Scientist: The target is a DUF6894 domain-containing protein from an Alphaproteobacteria bacterium.

Target sequence: MARYFFNLRSPDKFIPDTEGQEFANLVAAKEDGLIAVREILSELVKSGGVIDTSALEITDASGTVRATIPLRQALRFSAE

Starting nanobody, numbered sequentially: QVQLQESGGGLVQPGGSLRLSCAASGDDVYFFAMGWYRQAPGHQRELVAVKRSGGKPRYTESVKGRFTISRDNARKMVYLQMNSLKPEDTAVYYCNALALYTVLGRLEGADYWGQGTQVTVSS

Predicted complex (target, then binder):
């Protein structure tokens, strides 16, 4: 088990996750992070918000960034 | 815009149980994290439990194994099941949420707090 923090970095704002959550490993944290990003995208679409270069930053307890999930990365588009 | 309303507090004997509820309201708002804090007289407010939409809950050490946080995301509810209550659990319990929303098309976030509900554990 390890504690990971899901911070949201916007182009002009940083929304920290001060409490964090426990995960079995980084892979589990990244899987949950993708789910969180999809939920954020859902709210942006519903509100007509801009999907910019914001990203979810996953840090460990020392503050080291261990993964970054750009909001755009969770979008899927068909060729048609 | 965002409002949080707690309920379920009260007086209970040591060893007893209570279930706190918090109803969140707000249009076009995503509750990234919801949780419970408590404040006893003469003490600073302290975390009790927090839960993101996904992932595992986090608890302060003194309540692990006795308290369980859960969320109903569709109904925008968070709950705290408190079992094996002790006199030292006596406090005002506050619901807290980190809400994400948009302002002029831009993603914003802020913490919101309820008014608190009193929990008293005594014989």
């Amino acid at each position: 088990m390890a504690r990971y923090f899901f911070n949201l970095r916007s182009p002009d704002k940083f929304i920290p996750d001060t409490e964090g959550q426990e995960f079995a490993n980084l892979v589990a944290a990244k899987e949950d992070g993708l789910i969180a990003v999809r939920e954020i995208l859902s709210e942006l679409v519903k509100s007509g918000g801009v999907i910019d270069t914001s990203a979810l930053e996953i840090t460990d307890a020392s503050g080291t960034v261990r993964a970054t999930i750009p909001l755009r990365q969770a979008l899927r588009f068909s060729a048609e | 815009q965002v409002q949080l309303q707690e309920s379920g507090g009260g007086l209970v004997q040591p060893g007893g149980s209570l279930r706190l509820s918090c109803a969140a309201s707000g249009d076009d708002v995503y509750f990234f994290a919801m949780g419970w804090y408590r404040q006893a007289p003469g003490h600073q407010r302290e975390l009790v439990a927090v839960k993101r939409s996904g992932g595992k809950p986090r608890y302060t050490e003194s309540v692990k194994g006795r308290f369980t946080i859960s969320r109903d995301n569709a109904r925008k509810m968070v709950y705290l099941q408190m079992n094996s209550l002790k006199p030292e659990d006596t406090a005002v319990y506050y619901c807290n949420a980190l809400a994400l929303y948009t302002v002029l098309g831009r993603l914003e976030g802020a913490d919101y707090w309820g008014q608190g509900t009193q929990v008293t554990v005594s014989s």

Colleague: All structures and outcomes here are computed predictions, not measurements.

Scientist: The first round makes R52→H and G109→I in the binder. R52, in CDR2, forms a salt bridge with target D32, while G109, in CDR3, grazes target I15. What happens?

Colleague: The variant is inferior by the score, so the starting design remains the template, our running best. No reliable pose emerges; mostly neutral histidine may replace arginine poorly.

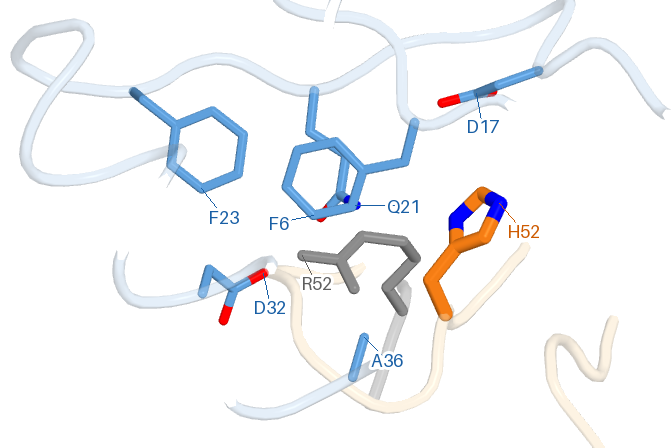
R52→H near target D17 and D32, with the old side chain gray, the new one orange and target residues blue. Each close-up shows one of several predicted models, with close polar atoms joined by dashes; the description keeps to bonds found in a majority of the models.

Scientist: What about L100→N and R106→T in CDR3? The leucine rests against target I40, and the arginine pairs with target D12.

Colleague: That is inferior by the score, with no dependable pose. Polar asparagine may suit the hydrophobic patch badly, though either mutation could be responsible.

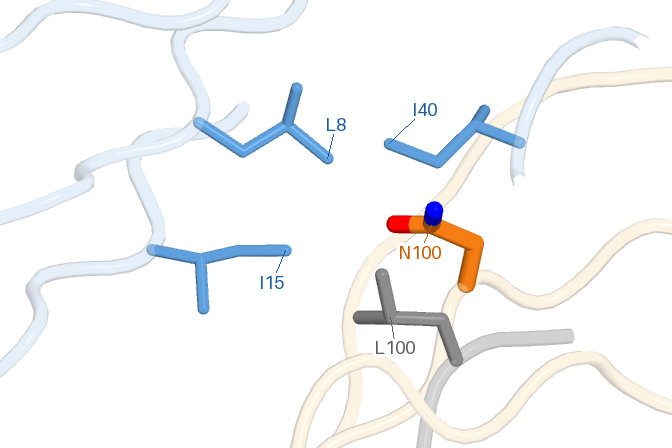
L100→N beside target L8, I15 and I40.

Scientist: And R58→N with G105→A? R58 has no steady partner, while G105 hydrogen-bonds to target V50, backbone to backbone.

Colleague: This pair is inferior by the score, and its placement is uncertain. That backbone bond might depend on glycine's flexibility.

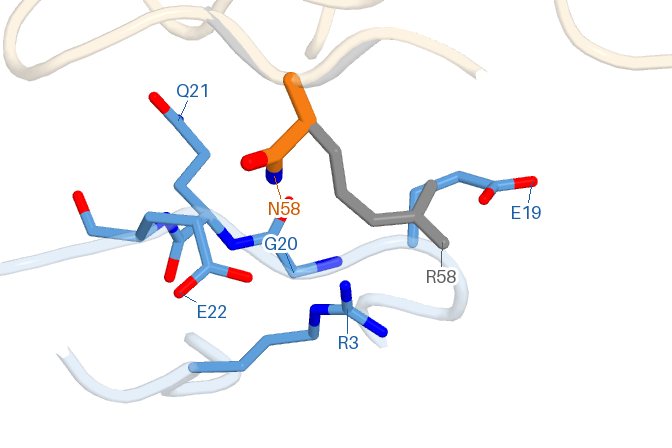
R58→N overlaid on the template's pose, near target R3 and E19.

Scientist: Next come Y30→F and R52→F. Y30, in CDR1, lies against target E43, and R52 pairs with target D32.

Colleague: By the score, the result is inferior. Without a trustworthy pose, I can only suspect the lost hydroxyl or charge.

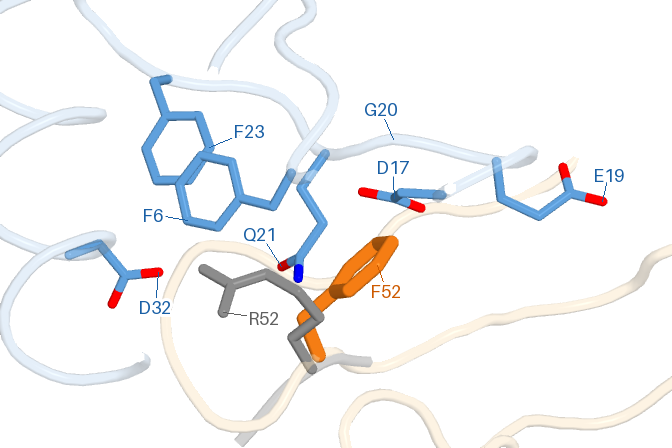
R52→F overlaid on the template's pose, near target D17 and D32.

Scientist: How do F32→Y and L98→V fare? The old residues touch target A36 and I15, respectively.

Colleague: They are inferior by the score. The prediction settles on no clear arrangement, so contacts cannot explain why.

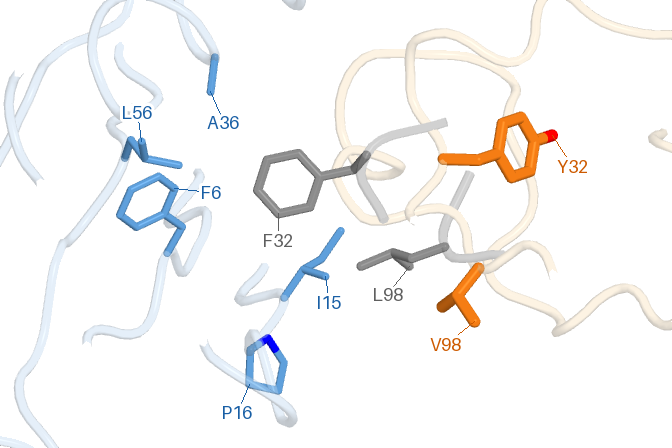
F32→Y and L98→V with target F6, I15 and A36.

Scientist: Then L98→G and R106→Y, changing the residues that meet target I15 and D12?

Colleague: The combination is inferior by the score and has no convincing pose. Deleting leucine's side chain could leave a gap, but neither mutation is tested alone.

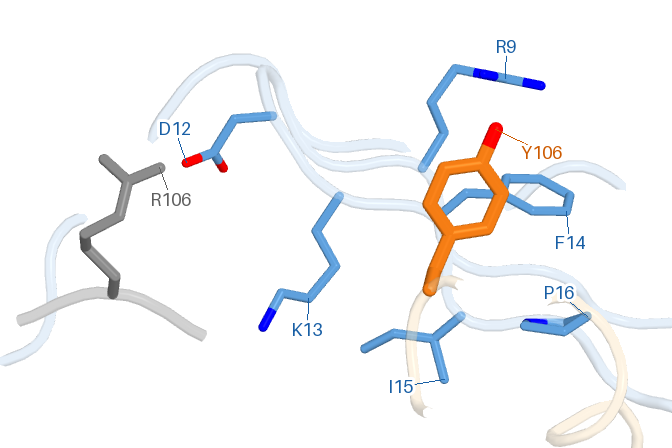
R106→Y overlaid on the template's pose, near target D12 and K13.

Scientist: What of L100→Y and G105→K, at the contacts with target I40 and the backbone of target V50?

Colleague: They are inferior by the score, leaving the template unchanged. The pose is unresolved, though larger side chains might crowd this part of CDR3.

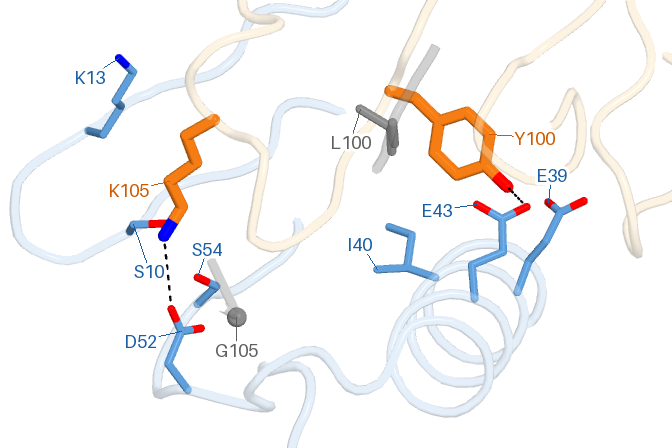
L100→Y and G105→K amid target K13, I40, E43 and D52.

Scientist: Now A33→Y in CDR1 and G54→R in CDR2. Neither old residue touches the target consistently.

Colleague: This design is superior by the score and becomes the template. Y33 hydrogen-bonds to target T18 and leans on target E19. R54 forms salt bridges with target D32 and E39, touches target I35, and has a backbone hydrogen bond to target Q21. Binder R52 switches from target D32 to D17 and the G20 backbone. Both mutations plausibly help, one engaging a loop and the other an acidic helix face.

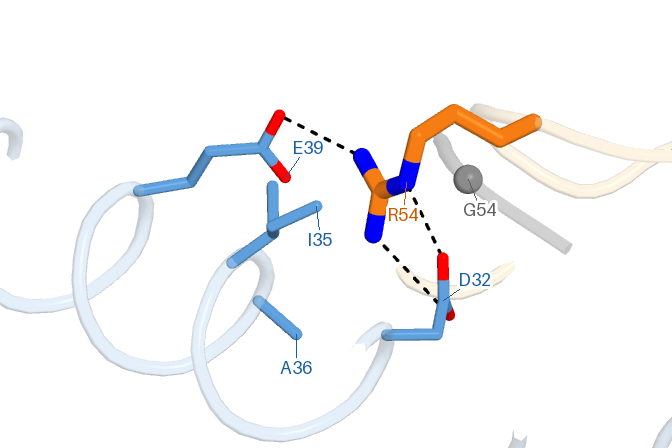
G54→R with target D32, I35, A36 and E39.

Scientist: What about R58→S and R106→N? In this template, R58 pairs with target E19 but sits against the like-charged target R3. R106 still pairs with target D12.

Colleague: The variant is inferior by the score. S58 only brushes target R3, and N106 hardly reaches target K13. Losing the salt bridges may outweigh any relief from repulsion.

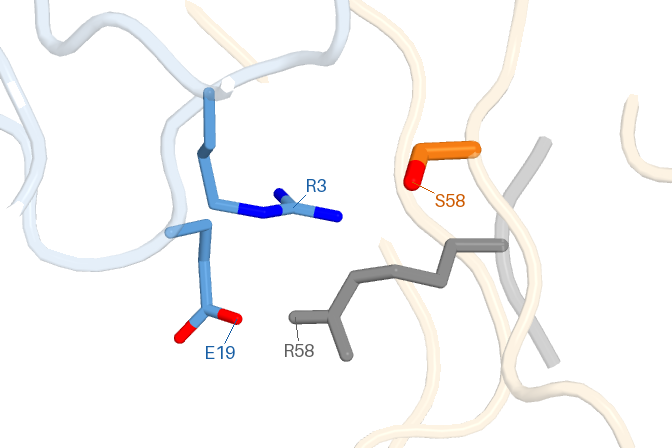
R58→S beside target R3 and E19.

Scientist: And R52→L with G55→A? R52 pairs with target D17 and hydrogen-bonds to target G20 and Q21, while G55 skims that glutamine.

Colleague: By the score, that is inferior. L52 lies against target F6 and Q21, and A55 against target D32, which loses its salt bridge to binder R54. Nonpolar contact seems a poor exchange for this polar network.

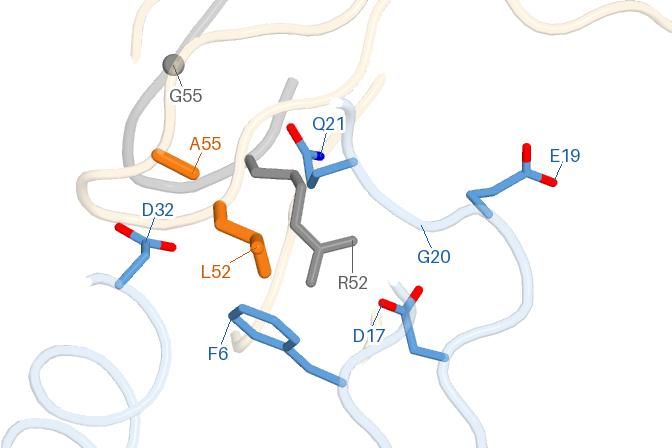
R52→L and G55→A among target F6, D17, Q21 and D32.

Scientist: Next are Y30→D and G109→S. Y30 now hydrogen-bonds to target E39 and covers target I40; G109 grazes target I15.

Colleague: This round is far inferior by the score, with no reliable pose. Aspartate removes the ring and would bring negative charge to an acidic helix, a likely cost, although the serine may contribute.

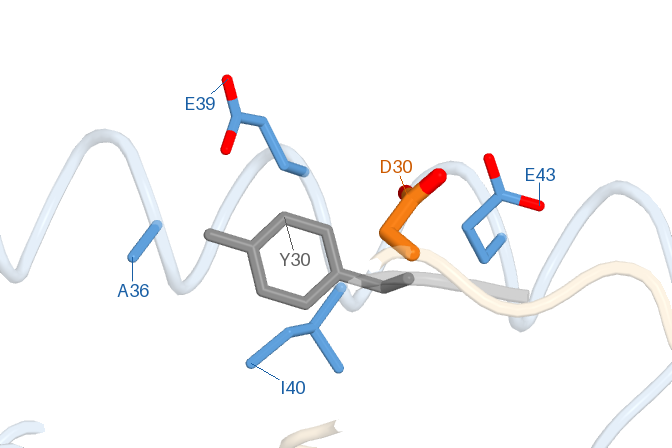
Y30→D overlaid on the template's pose, near target E39, I40 and E43.

Scientist: What does L107→Q do alone? This CDR3 leucine nestles against target L8 and L44.

Colleague: It is far inferior by the score, and the binder cannot be placed with confidence. Here the responsible mutation is clear. Probably the hydrophobic patch offers a buried amide no hydrogen-bond partners.

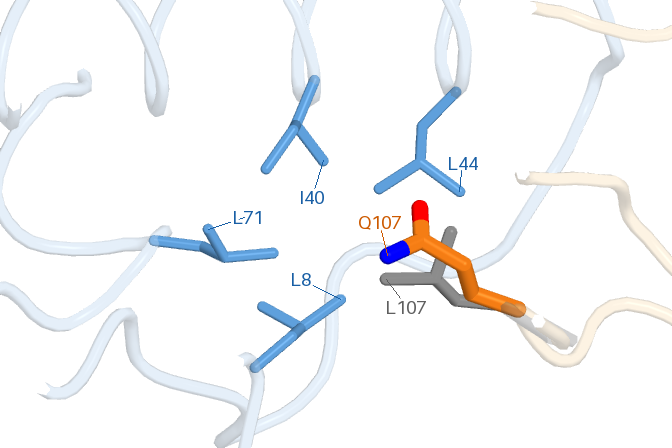
L107→Q with target L8, I40, L44 and L71.

Scientist: And D28→R alone? This CDR1 aspartate touches target K46 and S47, close to target E43.

Colleague: It is superior by the score and is carried forward. R28 rests on target S47 with no salt bridge of its own, so relief from repulsion by target E43 is a plausible reason.

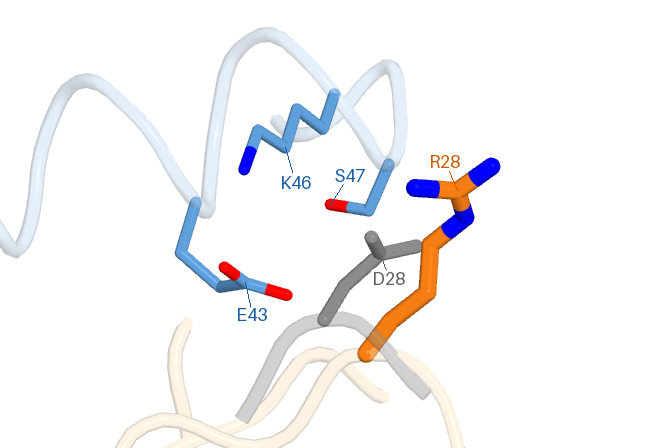
D28→R near target E43, K46 and S47.

Scientist: Then F32→L with R106→Y? F32 now contacts target F6 and D17, and R106 pairs with target D12.

Colleague: The pair is superior by the score, giving a new template. L32 keeps contact with target D17, and Y106 settles against target V50. The salt bridge is evidently dispensable, though either mutation could supply the gain. This also suggests that L98→G was the burden when it accompanied R106→Y, albeit on another template.

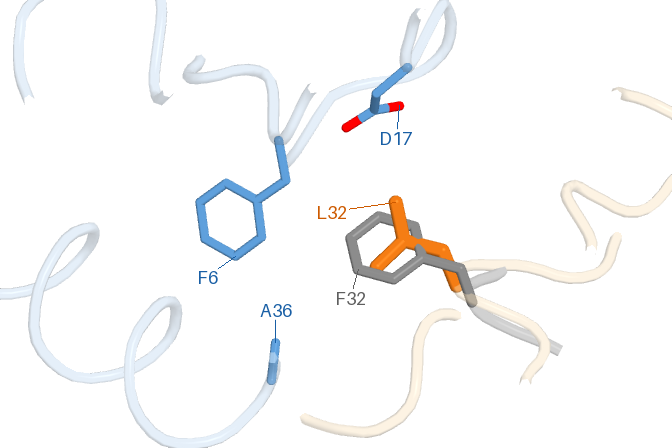
F32→L beside target F6, D17 and A36.

Scientist: How about R58→Y and L98→Y? R58 holds target E19 through a salt bridge and a backbone hydrogen bond, and L98 touches target D17.

Colleague: They are far inferior by the score. Y58 moves to target E22, while Y98 hydrogen-bonds to the backbone of target I15 and P16. Binder Y33 loses its bond to target T18, and binder V50 leaves target E19. The new bonds apparently cannot compensate for disturbing the contacts around that glutamate.

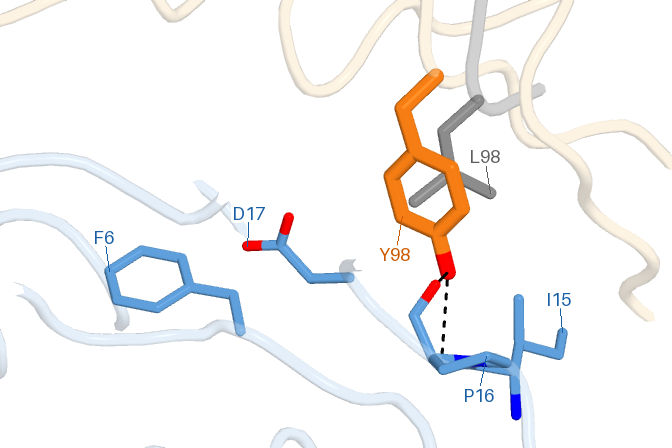
L98→Y with target F6, I15, P16 and D17.

Scientist: Now R28→G and S53→K. R28 lies against target K46 and S47, while S53 scarcely reaches target E39.

Colleague: By the score this is superior, and both enter the template. K53 forms a salt bridge with target E39, G28 just brushes target E43, and binder L107 gains a backbone hydrogen bond to target K13. The lysine is a plausible but unproven cause; position 28 may simply need to avoid negative charge.

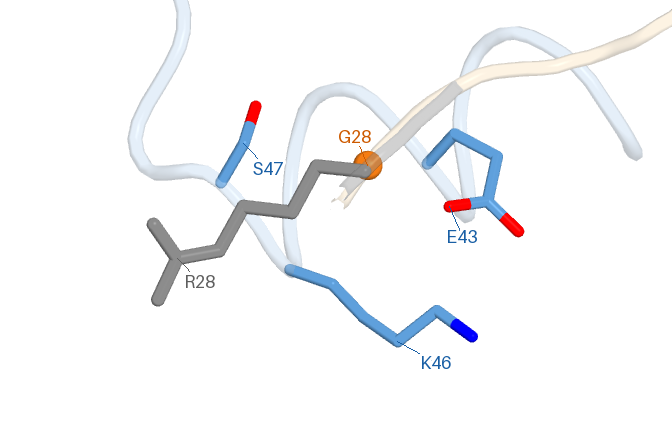
R28→G near target E43, K46 and S47.

Scientist: And L32→Y with G55→N? L32 touches target F6 and D17, and G55 skims target Q21.

Colleague: That variant is far inferior by the score. Y32 contacts target F6 and I40, N55 meets target F23, and binder K53 loses its packing against target E39. Added bulk at either site may shift the loops, consistent with the earlier rounds containing Y32 or A55.

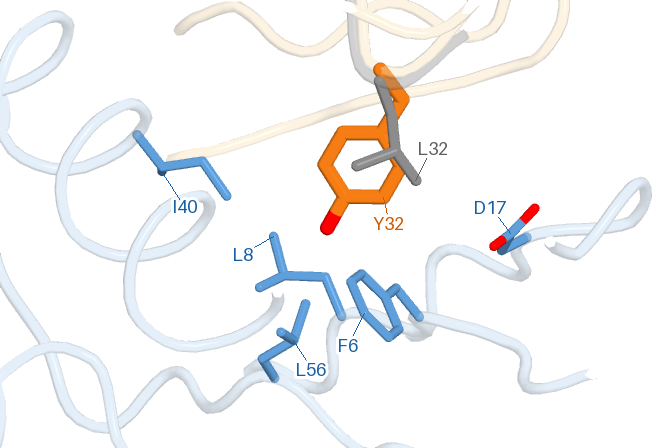
L32→Y among target F6, D17 and I40.

Scientist: Which design is best overall?

Colleague: The one carrying D28→G, F32→L, A33→Y, S53→K, G54→R and R106→Y. By the score it is far superior to the start, and its interface is confidently predicted.

Its sequence is: QVQLQESGGGLVQPGGSLRLSCAASGDGVYFLYMGWYRQAPGHQRELVAVKRKRGKPRYTESVKGRFTISRDNARKMVYLQMNSLKPEDTAVYYCNALALYTVLGYLEGADYWGQGTQVTVSS

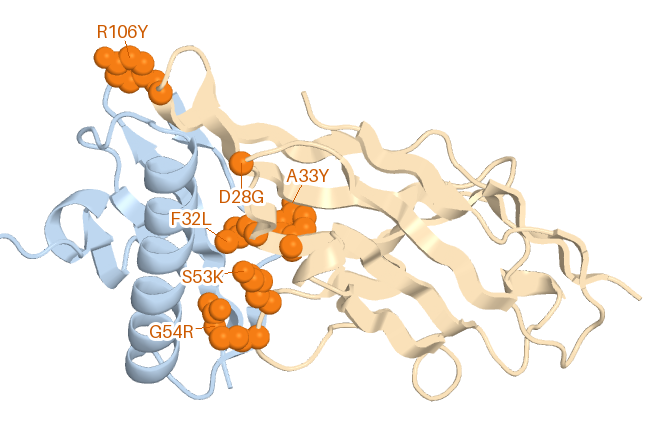
The final complex, with the target pale blue, the binder pale orange and side chains that differ from the start as orange spheres.

Scientist: What does this target want from a binder?

Colleague: The predictions favor a positively charged CDR2 facing the target's acids: R52 at target D17, K53 at target E39, R54 at target D32 and E39, and R58 at target E19. In CDR1 they favor tyrosines at 30 and 33, which combine packing with hydrogen bonds to target E39 and T18.

In CDR3, they favor leucines at 100 and especially 107 against the hydrophobic patch around target L8, I40 and L44. Leucine also suits position 98, and G105 with Y106 fits against target V50.

They disfavor glutamine at 107 and aspartate at 28. Less certainly, because those mutations come in pairs, they argue against an acid at 30, tyrosine at 32, removing arginine from 52 or 58, and enlarging the glycines at 55, 105 and 109.